# Redesigning a minibinder for a FeoA family protein

The target is a FeoA family protein from Archaea.

Target sequence: MNSCGSISGGGLPLAFLLEGEEGNVVEVRGGRGLAQRLSEMGLTPSTKVLVLRSCPQGPMLISFRGSRIALGRGITMKILVSRLEGP

Starting minibinder: QENISKENMVIFFDKETGKIYQFDYGEPIEIISFKEFRKLMKKLGLLELLKELEEFLKENKEKQ

Predicted starting complex, target first:
Amino acid sequence: MNSCGSISGGGLPLAFLLEGEEGNVVEVRGGRGLAQRLSEMGLTPSTKVLVLRSCPQGPMLISFRGSRIALGRGITMKILVSRLEGP
Amino acid sequence: QENISKENMVIFFDKETGKIYQFDYGEPIEIISFKEFRKLMKKLGLLELLKELEEFLKENKEKQ
Repeated sequence: MNSCGSISGGGLPLAFLLEGEEGNVVEVRGGRGLAQRLSEMGLTPSTKVLVLRSCPQGPMLISFRGSRIALGRGITMKILVSRLEGP
Repeated sequence: QENISKENMVIFFDKETGKIYQFDYGEPIEIISFKEFRKLMKKLGLLELLKELEEFLKENKEKQ
């Protein structure tokens, strides 16, 4: 996989992270309700998250701050993260 | 009854309280029982995920 020219420092949907990858939350879209609820759980901008499981066409399991959250694919498309990528 | 789908589900497992929180996009947060959580995971076909989370929840339930 050639990632040399595709390394991104901007926000991309959480859905695009692979199992074992980490990212920092940049922004939560989806309106006031979703962003507020995730914030109440501690999932706020700059929070570091780790992808524990990623099911094809299904939800992701994310670890952050010692807790875990299972997020549907529609939700993971609305959470933008800054990914740390290898080459 | 439930509007939860694979696309819109959010289920939060709070280590500090040991509780499972569920909400739809745009709906209030609800605390759900472990049995309801298991039913949801089975309904969505996420049994491997369920097993990982069961161990996480058992540790909190033993209450330390």

Every structure and binding effect described here is predicted by computation, and none has been measured in a laboratory.

## 1. What does E27Y + I29L + F56E do?

In a binder loop, E27 hydrogen-bonds through its backbone to target R37, and I29 rests on target M41. F56, in helix 2, lies against target R68. Predicted binding is far weaker, with no reliable bound structure. Losing the ring against R68 may matter, but the three swaps cannot be separated.

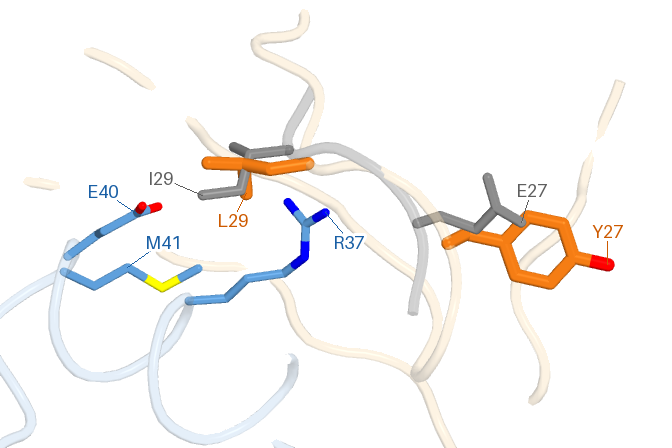
I29L and E27Y near target R37, E40 and M41, with old side chains gray, new ones orange and target residues blue. In every panel, a dashed line is a polar contact in that particular model; the text follows the consensus of the predictions, so the two can differ.

## 2. How does M9Q + I11F + E48Q fare?

In the binder's first strand, M9 and I11 pair backbones with target G72 and A70, and M9 also touches target P59. Helix residue E48 forms a salt bridge with target R53. The calculation strongly disfavors this step and finds no convincing complex. Added polarity or bulk may disturb the strand's fit.

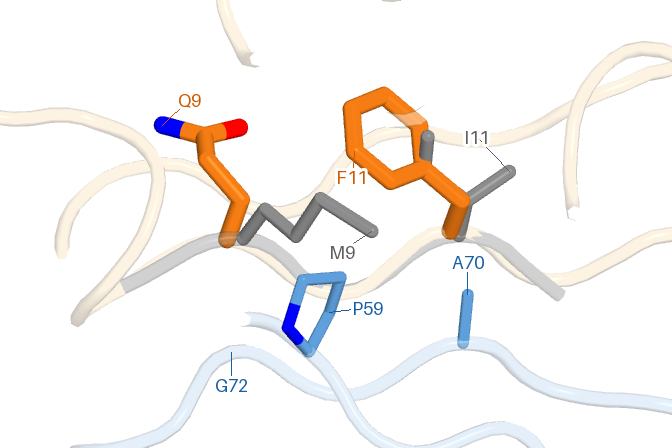
M9Q and I11F beside target P59, A70 and G72.

## 3. What about I11V + F12Y + Y21R?

Next to the backbone-paired I11, binder F12 nestles among target M41, F64, S67 and I69. Y21, in strand 2, has no lasting target contact. This variant is predicted to bind much more weakly. Its placement is uncertain, so contacts cannot identify the cause.

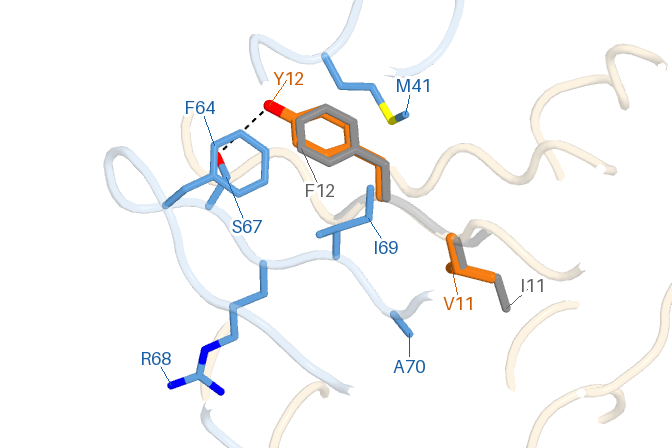
F12Y and I11V with target M41, F64, I69 and A70.

## 4. What follows from E7Q + F13Y + E48Y?

Binder loop residue E7 hydrogen-bonds to target G74 and I75, strand residue F13 pairs with and leans on target R68, and E48 bridges to target R53. Predicted binding is much weaker, without a dependable bound arrangement. The new tyrosines may fit poorly, though that is a guess.

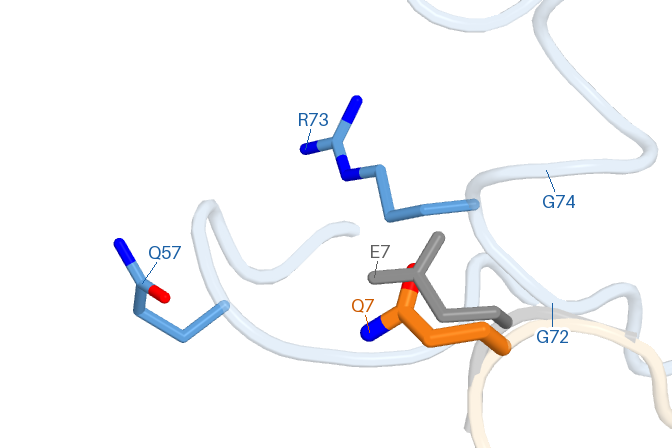
E7Q near target G72, R73 and G74.

## 5. Does P28Y + I29Q + E52S matter?

In the binder's loop, P28 grazes target R37 and I29 touches target M41. Helix residue E52 forms a salt bridge with target R53. Predicted binding is about the same, so the starting design remains the baseline.

S52 hydrogen-bonds to R53, while Y28 and Q29 only brush R37. Binder K6 gains contact with target P59, and binder V10 loses target I69. The gains and losses may balance.

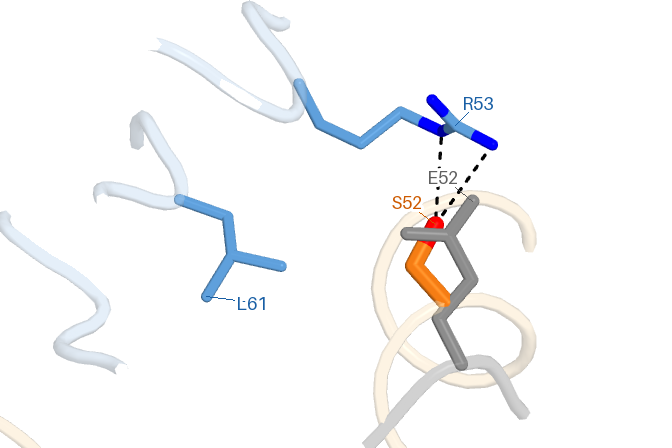
E52S beside target R53 and L61.

## 6. Where does I11V + F13I + E48K lead?

Binder I11 and F13 pair with the backbone of target A70 and R68, the F13 ring lies on R68, and E48 bridges to target R53. The calculation favors this step, which becomes the baseline.

Both backbone pairings survive and binder Y25 gains contact with target K78, although the ring contact and salt bridge disappear. Valine and isoleucine are beta-branched and suit strands, so they may steady the pairing.

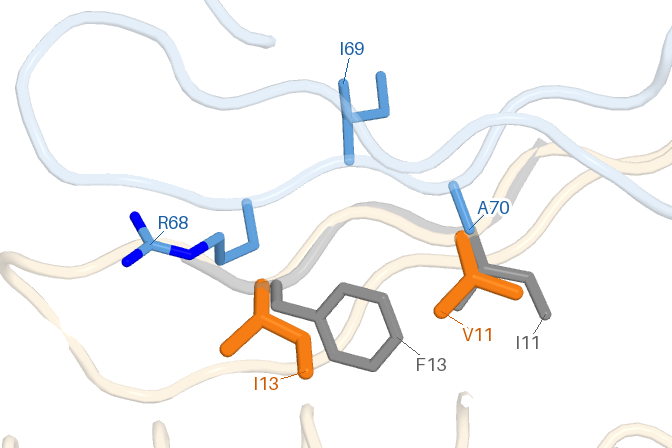
I11V and F13I along target R68, I69 and A70.

## 7. What happens with V11S + Y25R + L46V?

Binder V11 pairs with target A70. In the loops, Y25 contacts target G30, L34, I75 and K78, and L46 touches target P59. The variant is heavily disfavored and cannot be placed reliably. Serine may weaken the strand, and arginine could be repelled by K78.

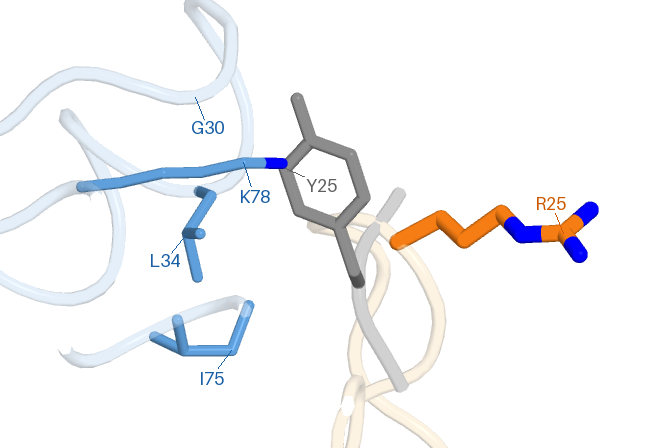
Y25R among target G30, L34, I75 and K78.

## 8. How does I13E + F23W + L46F compare?

Binder I13 pairs with target R68, and L46 meets target P59. F23, in strand 2, sits against the target helix at L34, R37 and M41. Predicted binding is far weaker, and no trustworthy complex emerges. Two enlarged side chains may crowd the interface, and glutamate suits a strand less well.

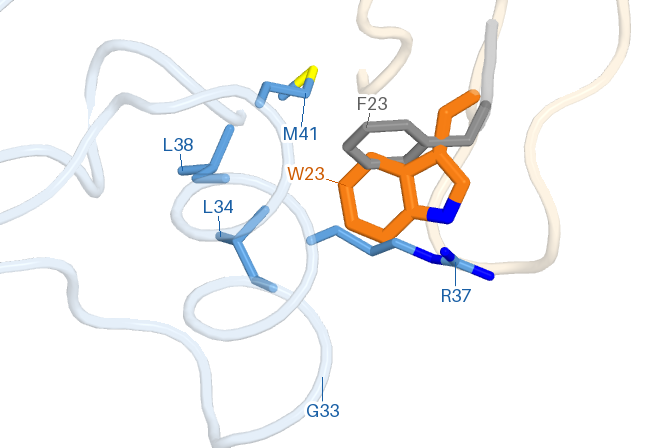
F23W against target L34, R37, L38 and M41.

## 9. What comes of F23Y + L53F + F56R?

Binder F23 rests on the target helix. In helix 2, binder L53 touches target L61 and R68, and F56 touches target S67 and R68. This design is predicted to bind far more weakly, with no clear docking position. Placing arginine near R68 may cause repulsion, though either other swap could contribute.

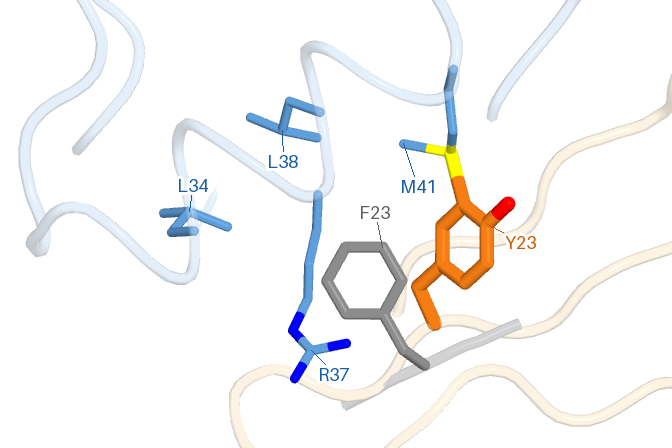
F23Y facing target L34, R37, L38 and M41.

## 10. What does E30Q + L49I + E52D change?

Binder E30, in strand 3, has no stable target contact. In helix 2, L49 touches target L61 and E52 bridges to target R53. Predicted binding is stronger, and all three swaps carry forward.

I49 reaches target C55 and P59 as well as L61. D52 keeps the salt bridge while nestling against R53 and L61, and binder M9 gains target A70. A snugger helix is a plausible explanation.

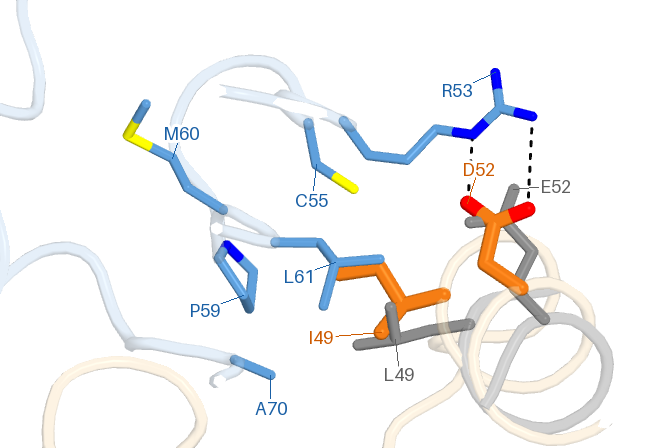
L49I and E52D with target R53, C55, P59 and L61.

## 11. How does E7S + F12Y + P28A turn out?

Binder E7 pairs with target G74, F12 occupies the patch around target M41, F64 and I69, and P28 skims target R37. The calculation disfavors this step.

Those contacts persist, and Y12 even adds a hydrogen bond to target S67. That bond may not repay the cost of taking a hydroxyl out of water into a mostly oily site.

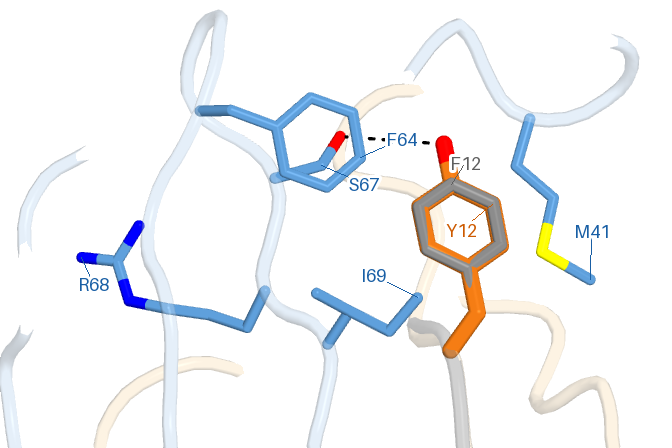
F12Y among target M41, F64, S67 and I69.

## 12. And F12D + F23Y + D52F?

Binder F12 and F23 both touch target M41 and nearby nonpolar residues, while D52 bridges to target R53. Predicted binding is much weaker, leaving no credible complex to inspect. Burying a charge at position 12 is probably costly, and phenylalanine at 52 cannot form a salt bridge.

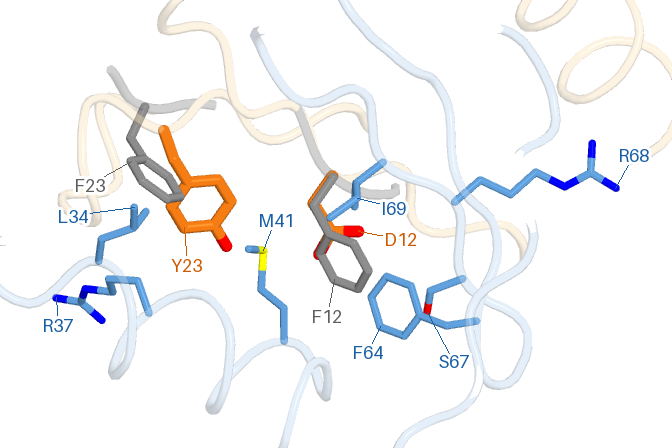
F12D and F23Y near target L34, M41, F64 and I69.

## 13. What is the effect of D14S + E27Y + I49L?

Binder D14, in strand 1, brushes target S67, E27 bonds to target R37, and I49 touches target C55, P59 and L61. Predicted binding hardly moves, and the baseline stays.

Y27 keeps the bond, which uses its backbone. L49 trades C55 for target A70, which binder M9 loses. Either nonpolar side chain seems acceptable at 49.

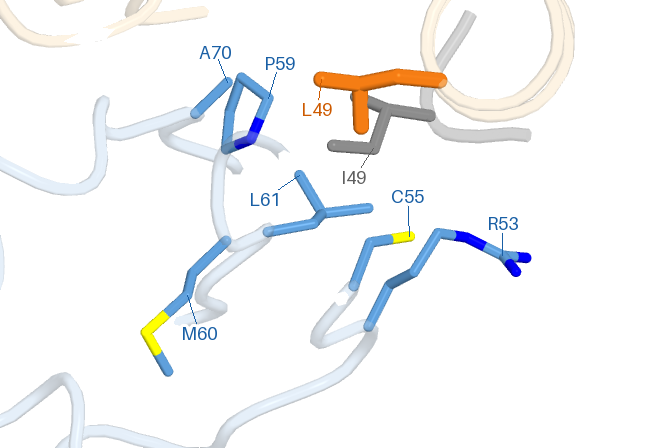
I49L beside target C55, P59, L61 and A70.

## 14. What happens with Y25E + L53M + L57Y?

Binder Y25 hydrogen-bonds to target G30 and lies against L34, I75 and K78. Binder L53 touches target L61 and R68, while L57, further along the helix, has no regular partner. The variant is predicted to bind more tightly and becomes the baseline.

E25 gives up G30 but keeps L34 and I75 and forms a salt bridge with K78. M53 adds target A70, while binder I49 and F56 gain target M60 and G66, respectively. Charge pairing and fuller packing may both help, whereas Y57 still makes no steady contact.

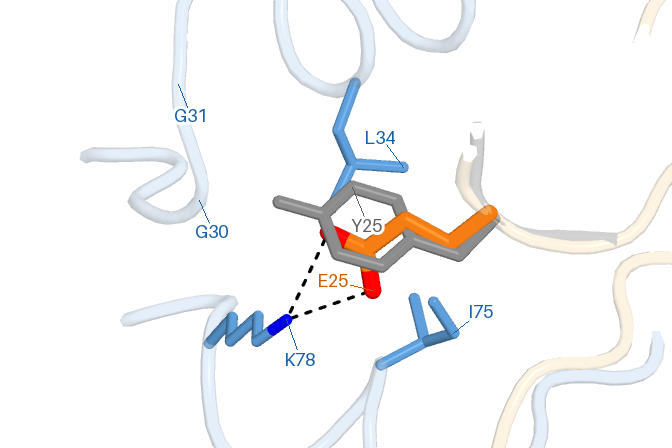
Y25E with target G30, L34, I75 and K78.

## 15. How does K6P + Y21L + I29P fare?

Binder loop residues K6 and I29 touch target P59 and R37, respectively, and Y21 grazes target M41. Predicted binding is weaker.

P6 makes only glancing contacts, L21 settles on M41, and P29 keeps R37. Looser contact with P59 could be responsible, as could losing the tyrosine from strand 2.

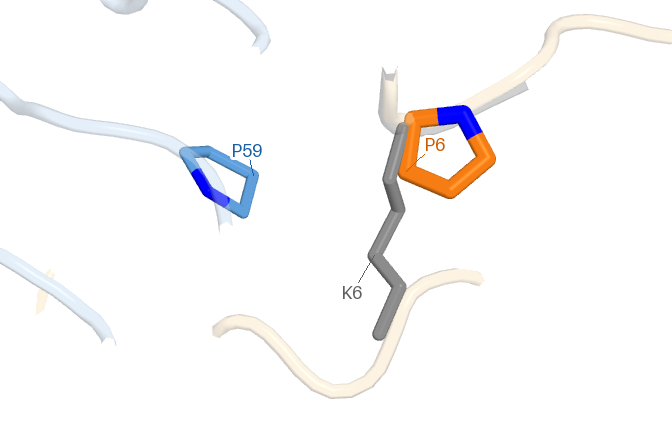
K6P next to target P59.

## 16. What about Q1P + E16K + I29P?

Of these binder loop residues, only I29 consistently touches the target, at R37. The calculation shows no real preference, so the baseline holds.

P29 contacts target R37 and M41, and binder E25 adds packing against target K78. Proline appears to be tolerated at 29.

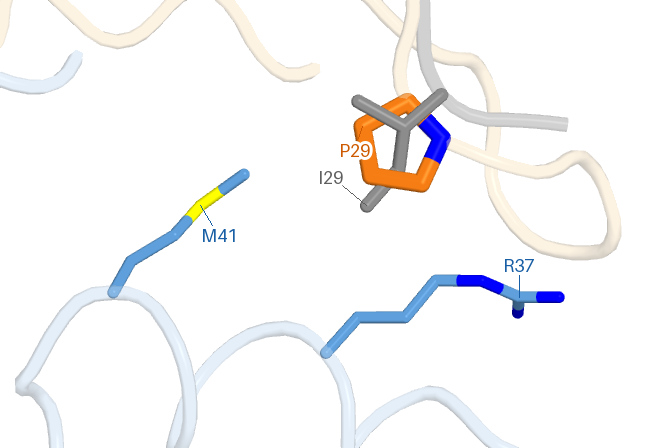
I29P near target R37 and M41.

## 17. Where does K6P + I29P + E62A land?

Binder K6 touches target P59 and I29 touches target R37, while helix residue E62 has no steady partner. Predicted binding is essentially unchanged, and the swaps are dropped.

P6 again loosens its hold on P59, while P29 reaches target M41. Both prolines were also in step 15, which points to Y21L as the likelier liability there.

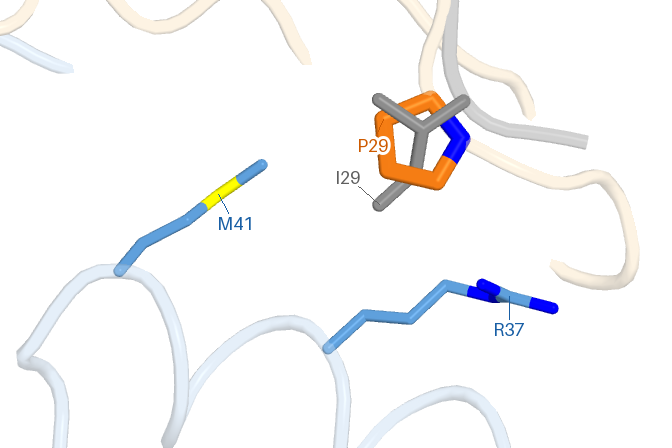
I29P alongside target R37 and M41.

## 18. What does E7N + K15R + M53L do?

Binder E7 pairs with target G74, loop residue K15 contacts target G66 and S67, and M53 touches target L61, R68 and A70. The variant is predicted to bind about as tightly as the baseline, which stays.

N7 adds a hydrogen bond to G74, and R15 preserves lysine's contacts. L53 loses A70 and binder I49 loses target M60, perhaps offsetting the new bond.

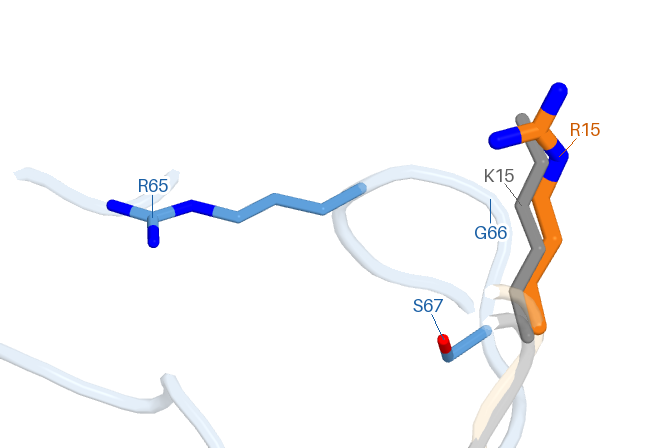
K15R beside target R65, G66 and S67.

## 19. How does S5T + I29P + E55K compare?

Binder S5, in a loop, and E55, in helix 2, lack lasting target contacts, while I29 meets target R37. Predicted binding stays level, and the baseline is kept.

Binder P29 and Y21 now rest on target M41, and F23 reaches target L38. Extra contacts alone apparently need not strengthen predicted binding.

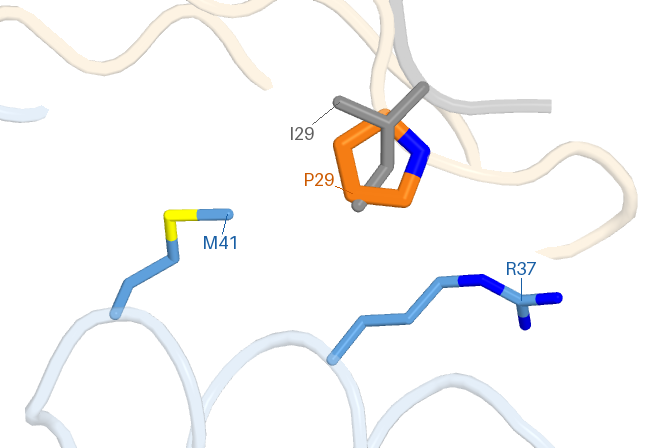
I29P with target R37 and M41.

## What does this target want from a binder?

The best design comes from step 14 and carries I11V + F13I + Y25E + E30Q + E48K + L49I + E52D + L53M + L57Y. It is predicted to bind far more tightly than the start, with a confidently modelled interface.

Final sequence: QENISKENMVVFIDKETGKIYQFDEGEPIQIISFKEFRKLMKKLGLLKILKDMEEFYKENKEKQ

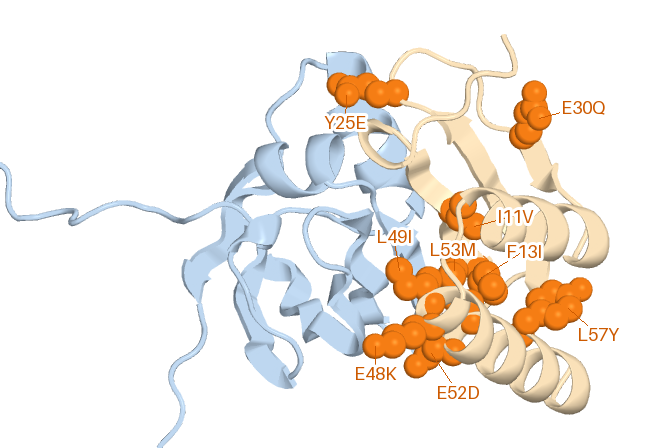
The final complex, with the target pale blue, the binder pale orange and side chains that differ from the start as orange spheres.

Because the swaps come in groups, preferences at single positions are inferences. The predictions favor a binder strand whose positions 9, 11 and 13 pair with the backbone of target G72, A70 and R68, with beta-branched nonpolar residues at 11 and 13. They also favor phenylalanine at binder positions 12 and 23, covering the oily surface around target M41.

On the binder's helix, they favor aliphatic or methionine side chains at 49 and 53 against target L61, and phenylalanine at 56 against target R68. Acidic residues suit the nearby positive charges: binder E25 pairs with target K78, and D52 with target R53 and R68. Loop position 29 is comparatively forgiving.

The calculation disfavors every combination that puts tyrosine or aspartate at binder position 12, a larger ring at 23, or a charge at 56. The same goes for those with serine or phenylalanine at 11, arginine at 25, or a replacement for Y21 or L46, so these are the changes to avoid.